A lone histidine sits among the largely hydrophobic strand residues of this site on a chemotaxis phosphatase CheX-like domain-containing protein from an unclassified Treponema.

Target sequence: METYVRSTFISAAKLVLDEIGFRGLSVDEIPAADASIEIVAAVGIVGDLKGHFVMIFGKGVPERFVDALSIHLGMDGDDGDAIRYRKAAIGEIANQISGRAAALLGERKTDCMITPPTVIAGTGVETSLPESDDRNAFSVHGDFGELGCIIALKSAKTA

Starting 63-residue minibinder: MIYQRYRFDAGTDEAAARELLEDARRFIAALGYPPEAYTLRLRRNPDGGFTVLIEIDDEIAAR

Predicted starting complex, target first:
Amino acid sequence: METYVRSTFISAAKLVLDEIGFRGLSVDEIPAADASIEIVAAVGIVGDLKGHFVMIFGKGVPERFVDALSIHLGMDGDDGDAIRYRKAAIGEIANQISGRAAALLGERKTDCMITPPTVIAGTGVETSLPESDDRNAFSVHGDFGELGCIIALKSAKTA
Amino acid sequence: MIYQRYRFDAGTDEAAARELLEDARRFIAALGYPPEAYTLRLRRNPDGGFTVLIEIDDEIAAR
Repeated sequence: METYVRSTFISAAKLVLDEIGFRGLSVDEIPAADASIEIVAAVGIVGDLKGHFVMIFGKGVPERFVDALSIHLGMDGDDGDAIRYRKAAIGEIANQISGRAAALLGERKTDCMITPPTVIAGTGVETSLPESDDRNAFSVHGDFGELGCIIALKSAKTA
Repeated sequence: MIYQRYRFDAGTDEAAARELLEDARRFIAALGYPPEAYTLRLRRNPDGGFTVLIEIDDEIAAR
């Protein structure tokens, strides 16, 4: 895996969240701490790279993240089905980050397309997220707490 | 690649736990892994709750 891929996804995440209105974001180039998972969003990547970009929201983080998102966008927020609303919002953010990353990768001659996001939510308990390489993960910290990102990609450029 | 493991607390309602299992199946199907590369289980815990487990072996997926 080219080392610039993680830095590209980090840049994409920061750019998208900054454009929305999140402030004071910081990124650690290490995986998020083990915590109960509440929502996982994944976006498929195809082309010169193949695999997935995965966002992992621990317990309590989806509510704080989506509440902040709604405030930044000037929305009234959800009413009624909070879980469905949070899944949709998080899926859209994963889609925007992945799309931005694909565009940035294209500037470096790495041509990729993304798939629609897939989101799963549960009641959340401690989870073990597999990590074979610290350079395939990063965490984003903000007013919502911490969210984890995993870049589960490998090169397909021999095609 | 990455060996991936997800564990979700599915509560104590078996019907709701089976719905979460179907959500997990759709999640895995959307990722495009071949069947031999993952396991998907619904487990009844000793305390009466349910757990949905997803394990993906990227070594097998890479064949």

Every structure and binding outcome here was computed, not measured. Each mutant was built from and compared with the reference, the best design up to that point.

## Mutant 1: F27M and A62L

The starting binder could not be placed reliably, so its helical residues Phe27 and Ala62 had no assignable partners. Per the model, F27M with A62L probably did not alter affinity, and neither was kept. Met27 lay against target Val40, Ala42 and Thr118 through Ile120, and Leu62 against Ala152 through Lys154, without evident benefit.

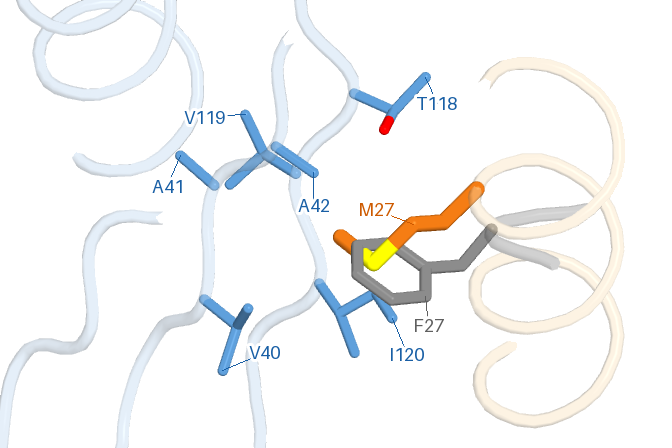
F27M near target Val40, Ala42 and Ile120, with the old side chain gray, the new one orange and target residues blue. The close-ups each come from a single predicted structure, whose polar contacts are dashed; the description keeps to bonds found in a majority of the models.

## Mutant 2: I2M

Ile2, in the binder's opening loop, likewise had no defined contacts. Where I2M was made, predicted affinity climbed, giving a new reference. Met2 rested on target Pro130 and Glu131; its flexible, unbranched chain may have fitted that loop more easily.

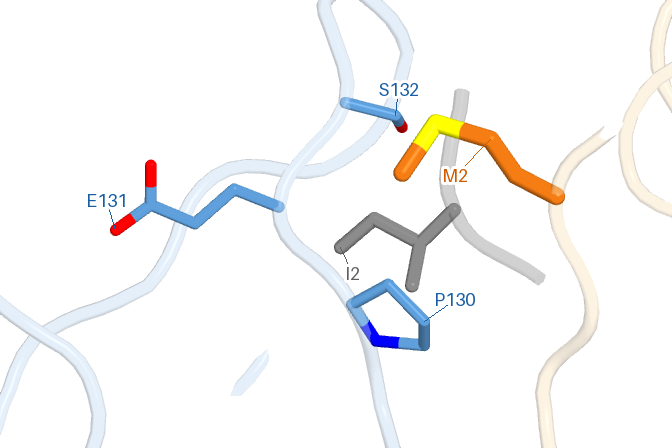
I2M near target Pro130 and Glu131, with the old binder laid onto the new pose.

## Mutant 3: R5K and Y33I

Binder Arg5, in the first strand, had paired backbones with target Ser128, while loop residue Tyr33 leaned on and hydrogen-bonded to target His52. The predicted outcome for R5K with Y33I was a large gain, and both were kept. The binder shifted: Lys5 paired with target Thr127, Ile33 only grazed His52, and binder Gln4 took up hydrogen bonding to that histidine. The new strand alignment may explain the gain, though neither mutation could be credited alone.

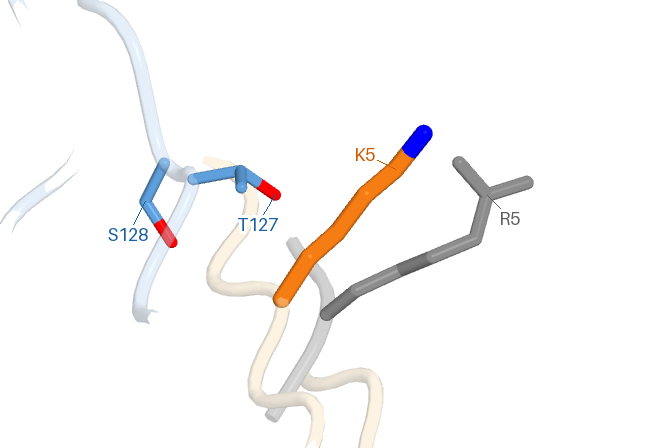
R5K beside target Thr127 and Ser128.

## Mutant 4: A37G

Binder loop residue Ala37 had no lasting target contact. The modelled consequence of A37G for complex formation was a large loss. Gly37 found no stable partner either, and binder Gln4 left target Ile150. Local contacts did not explain the result; glycine may have loosened the loop.

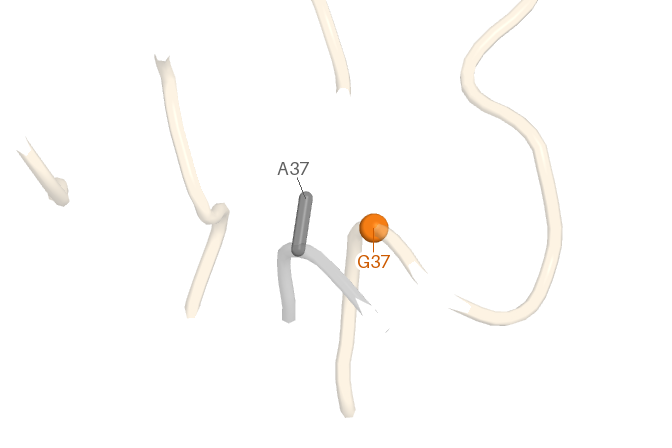
A37G, with no target residue close enough to draw.

## Mutant 5: F8N and A62L

Binder strand residue Phe8 had nestled against target Ile37, Ile120 and Gly122, and Ala62 against Lys154. With F8N and A62L, predicted binding went down sharply. No dependable placement remained. Putting polar asparagine on a hydrophobic patch was the likelier cause, although it was not tested alone.

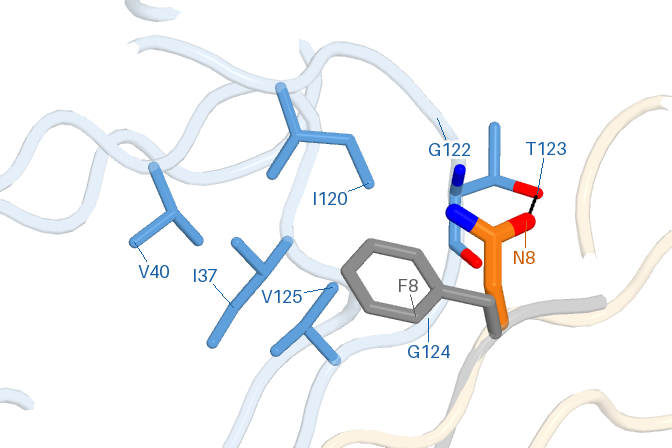
F8N near target Ile37, Ile120 and Gly122.

## Mutant 6: Y3V and A62L

Binder strand residue Tyr3 had only brushed target Ser128, while Ala62 touched Lys154. The short version for Y3V with A62L was better expected binding, and both entered the reference. Val3 made a backbone hydrogen bond with Ser128. Leu62 covered target Ala152 through Lys154, with a backbone hydrogen bond to the latter, and binder Asp58 bonded to target His52. Leucine's larger nonpolar surface plausibly helped, but valine may have contributed.

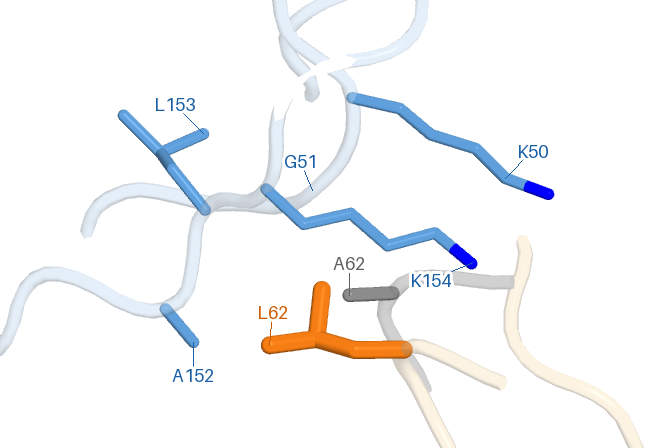
A62L near target Ala152, Leu153 and Lys154.

## Mutant 7: Y6V and F27I

Binder strand residue Tyr6 had contacted target Ile37, Val40, Ile56 and Glu126, while Phe27 spanned Val40 through Ala42 and Thr118 through Ile120. Per the model, Y6V with F27I probably lowered affinity greatly. The binder lost any reliable position, perhaps because smaller, branched side chains could not fill the space of the rings.

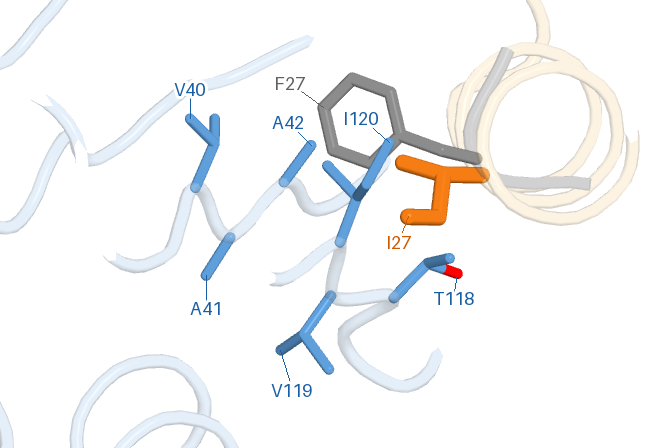
F27I near target Val40, Ala42 and Ile120, with the mutant laid onto the earlier design's pose.

## Mutant 8: D9W

Binder strand residue Asp9 had paired backbones with target Thr123. Where D9W was made, computed affinity fell steeply. Trp9 lay on target Thr123 and Gly124, but the pairing vanished, as did those of binder Lys5 and Arg7 with target Thr127 and Val125. The bulky ring apparently displaced the strand.

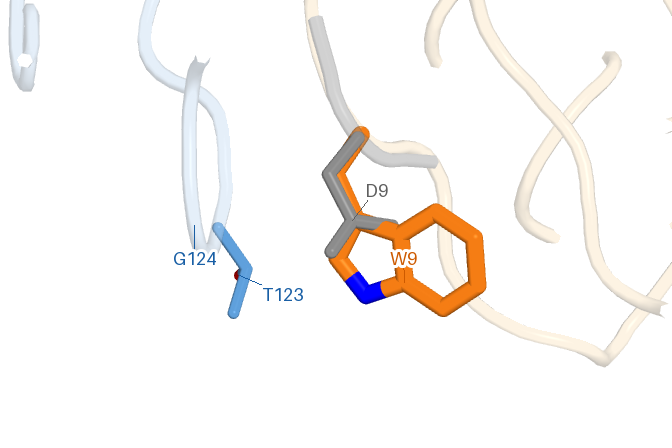
D9W beside target Thr123 and Gly124.

## Mutant 9: K5R

Binder Lys5 had held target Thr127 backbone to backbone. Against the reference, the predicted outcome for K5R was a wash, so lysine stayed. Arg5 kept that bond and also touched target Leu129, suggesting that either long, positive side chain served here.

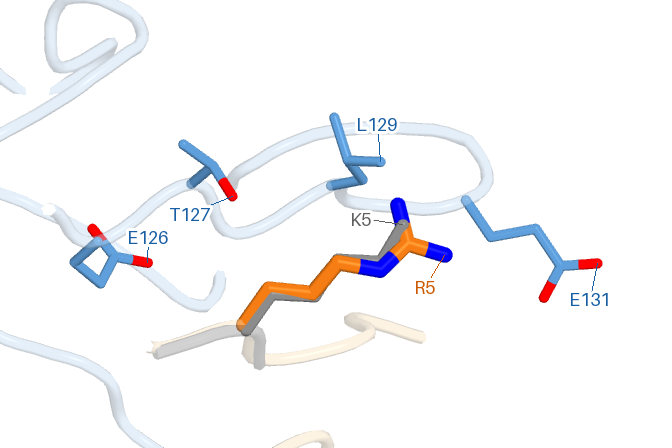
K5R near target Thr127 and Leu129.

## Mutant 10: K5Q and R63Q

Binder Lys5 and terminal Arg63 had made backbone hydrogen bonds with target Thr127 and Lys154, respectively. The computed consequence of K5Q with R63Q was a large loss of binding. Both bonds survived, so the contacts offered little explanation. Removing positive charge may have weakened attraction to acidic target residues such as Glu126 and Glu131.

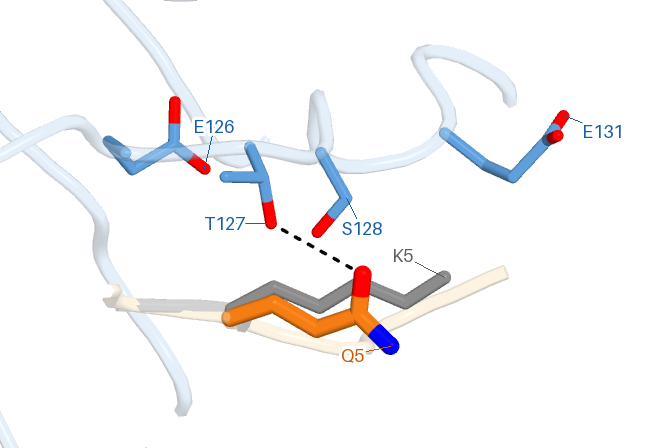
K5Q near target Glu126, Thr127 and Glu131.

## Mutant 11: L62D

Binder Leu62 had covered target Ala152 through Lys154. With L62D, predicted binding dropped markedly. Asp62 scarcely reached Lys154, and binder Arg7 switched its pairing from target Val125 to Glu126. A short, charged side chain probably could not replace the hydrophobic anchor.

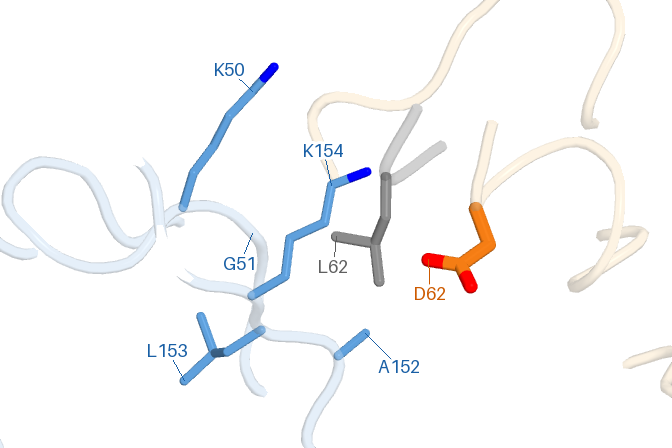
L62D near target Ala152, Leu153 and Lys154.

## Mutant 12: L62K

L62K put a positive charge where leucine had met the same target stretch. In short, much worse binding was expected. Lys62 retained only the backbone bond to target Lys154, and binder Gln4 lost its bond to target His52. With both charges disfavored, nonpolar contact seemed to be what mattered.

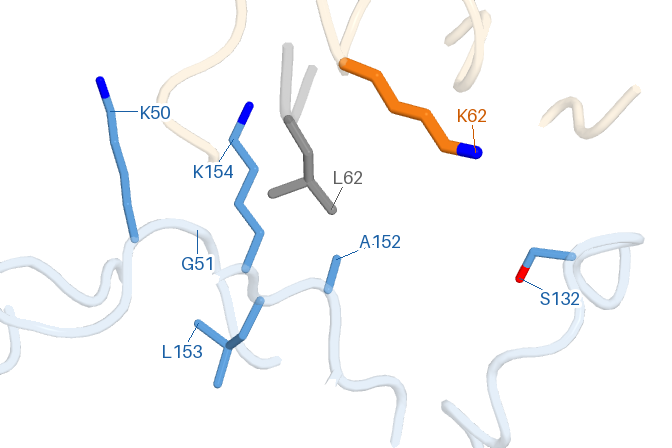
L62K near target Lys50, Ala152 and Lys154.

## Mutant 13: F27Y

Binder Phe27 had bridged the target strands carrying Val40 and Ile120. Per the model, F27Y probably boosted affinity, and it became the reference. Tyr27 kept most of those contacts, while binder Leu31 gained target Ala42 and Thr118, and binder Ile33 settled against target His52. The hydroxyl showed no hydrogen bond to the target, so the benefit may have come from reseating the helix.

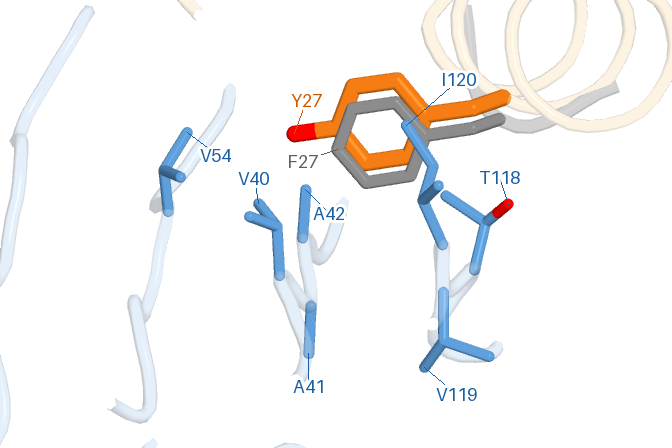
F27Y near target Val40, Ala42, Thr118 and Ile120.

## Mutant 14: Y6V and D9L

Binder Tyr6 had occupied the patch around target Val40 and Ile56, and Asp9 had paired with Thr123. The predicted outcome for Y6V with D9L was a large loss. No trustworthy pose emerged. Both mutants containing Y6V ended this way, which implicated the missing ring without isolating it.

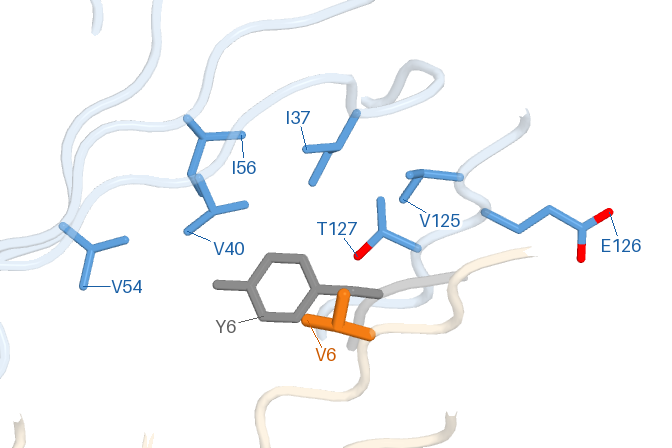
Y6V near target Ile37, Val40, Ile56 and Glu126.

## Mutant 15: K5R and L62A

Binder Lys5 by now engaged target Thr127 through Leu129, and Leu62 still covered Ala152 through Lys154. For complex formation, K5R with L62A meant a large modelled loss. Arg5 traded strand pairing for a salt bridge with target Glu131, and Ala62 reached only Lys154. Since K5R alone had been neutral earlier, shortening leucine was the likelier cause.

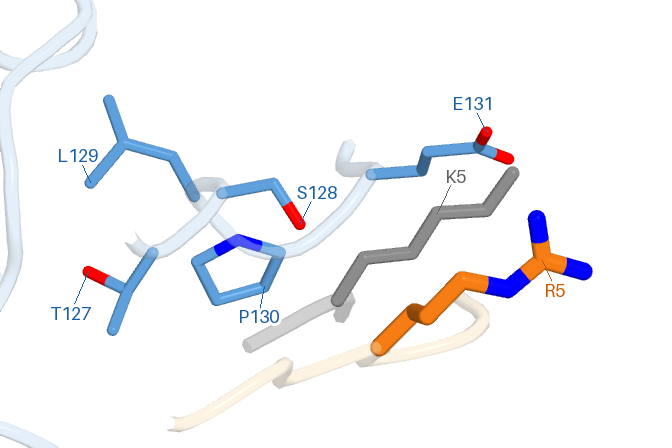
K5R near target Thr127, Leu129 and Glu131.

## Mutant 16: Q4L and L31T

Binder strand residue Gln4 had bonded to target His52 and touched Ile150, while helix residue Leu31 met Ala42, His52 and Thr118. With Q4L and L31T, expected binding went far down. The complex could no longer be modelled reliably. Losing either the polar partner or the nonpolar cover of His52 could have been responsible.

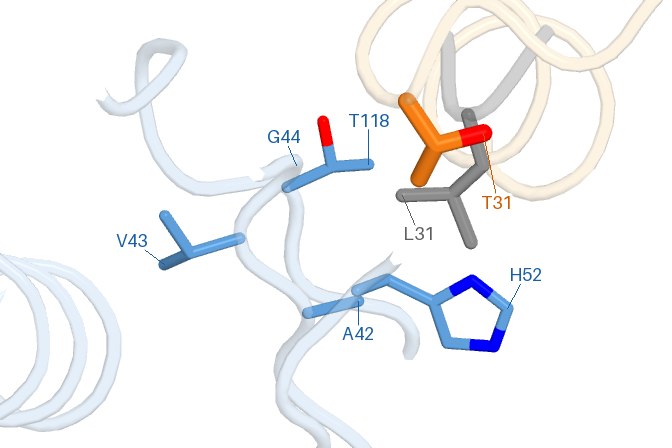
L31T near target Ala42, His52 and Thr118.

## What the target wanted

Mutant 13 was the best design, carrying I2M, Y3V, R5K, F27Y, Y33I and A62L. Its interface was confidently modelled, and its predicted binding far exceeded that of the start.

Final sequence: MMVQKYRFDAGTDEAAARELLEDARRYIAALGIPPEAYTLRLRRNPDGGFTVLIEIDDEIALR

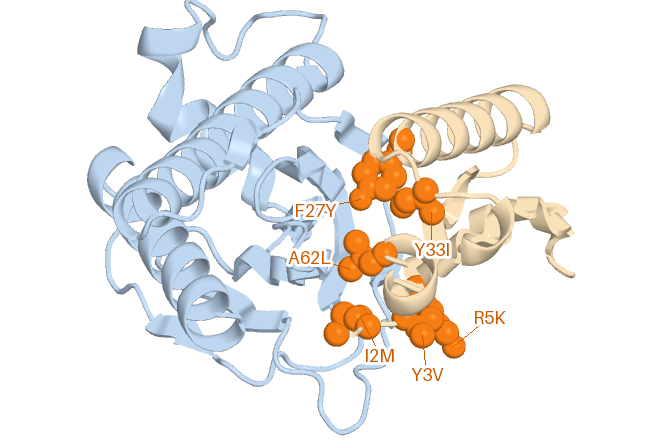
The final complex, with the target pale blue, the binder pale orange and side chains that differ from the start as orange spheres.

The predictions favored a binder strand whose positions 3, 5, 7 and 9 paired backbones with target Leu129, Thr127, Val125 and Thr123, with lysine or arginine at 5. They favored aromatic rings at binder positions 6, 8 and 27 over the hydrophobic strands, although only the preference for tyrosine over phenylalanine at 27 was isolated. Methionine at 2 and leucine at 62 held the binder's ends, while its polar Gln4 and Asp58 and nonpolar Leu31 and Ile33 surrounded target His52.

The predictions disfavored charge at binder position 62, tryptophan at 9 and glycine at 37. On the weaker evidence of paired mutations, they also argued against shrinking the aromatic residues or Leu62, replacing Gln4 and Leu31 together, and removing the positive charges at both 5 and 63.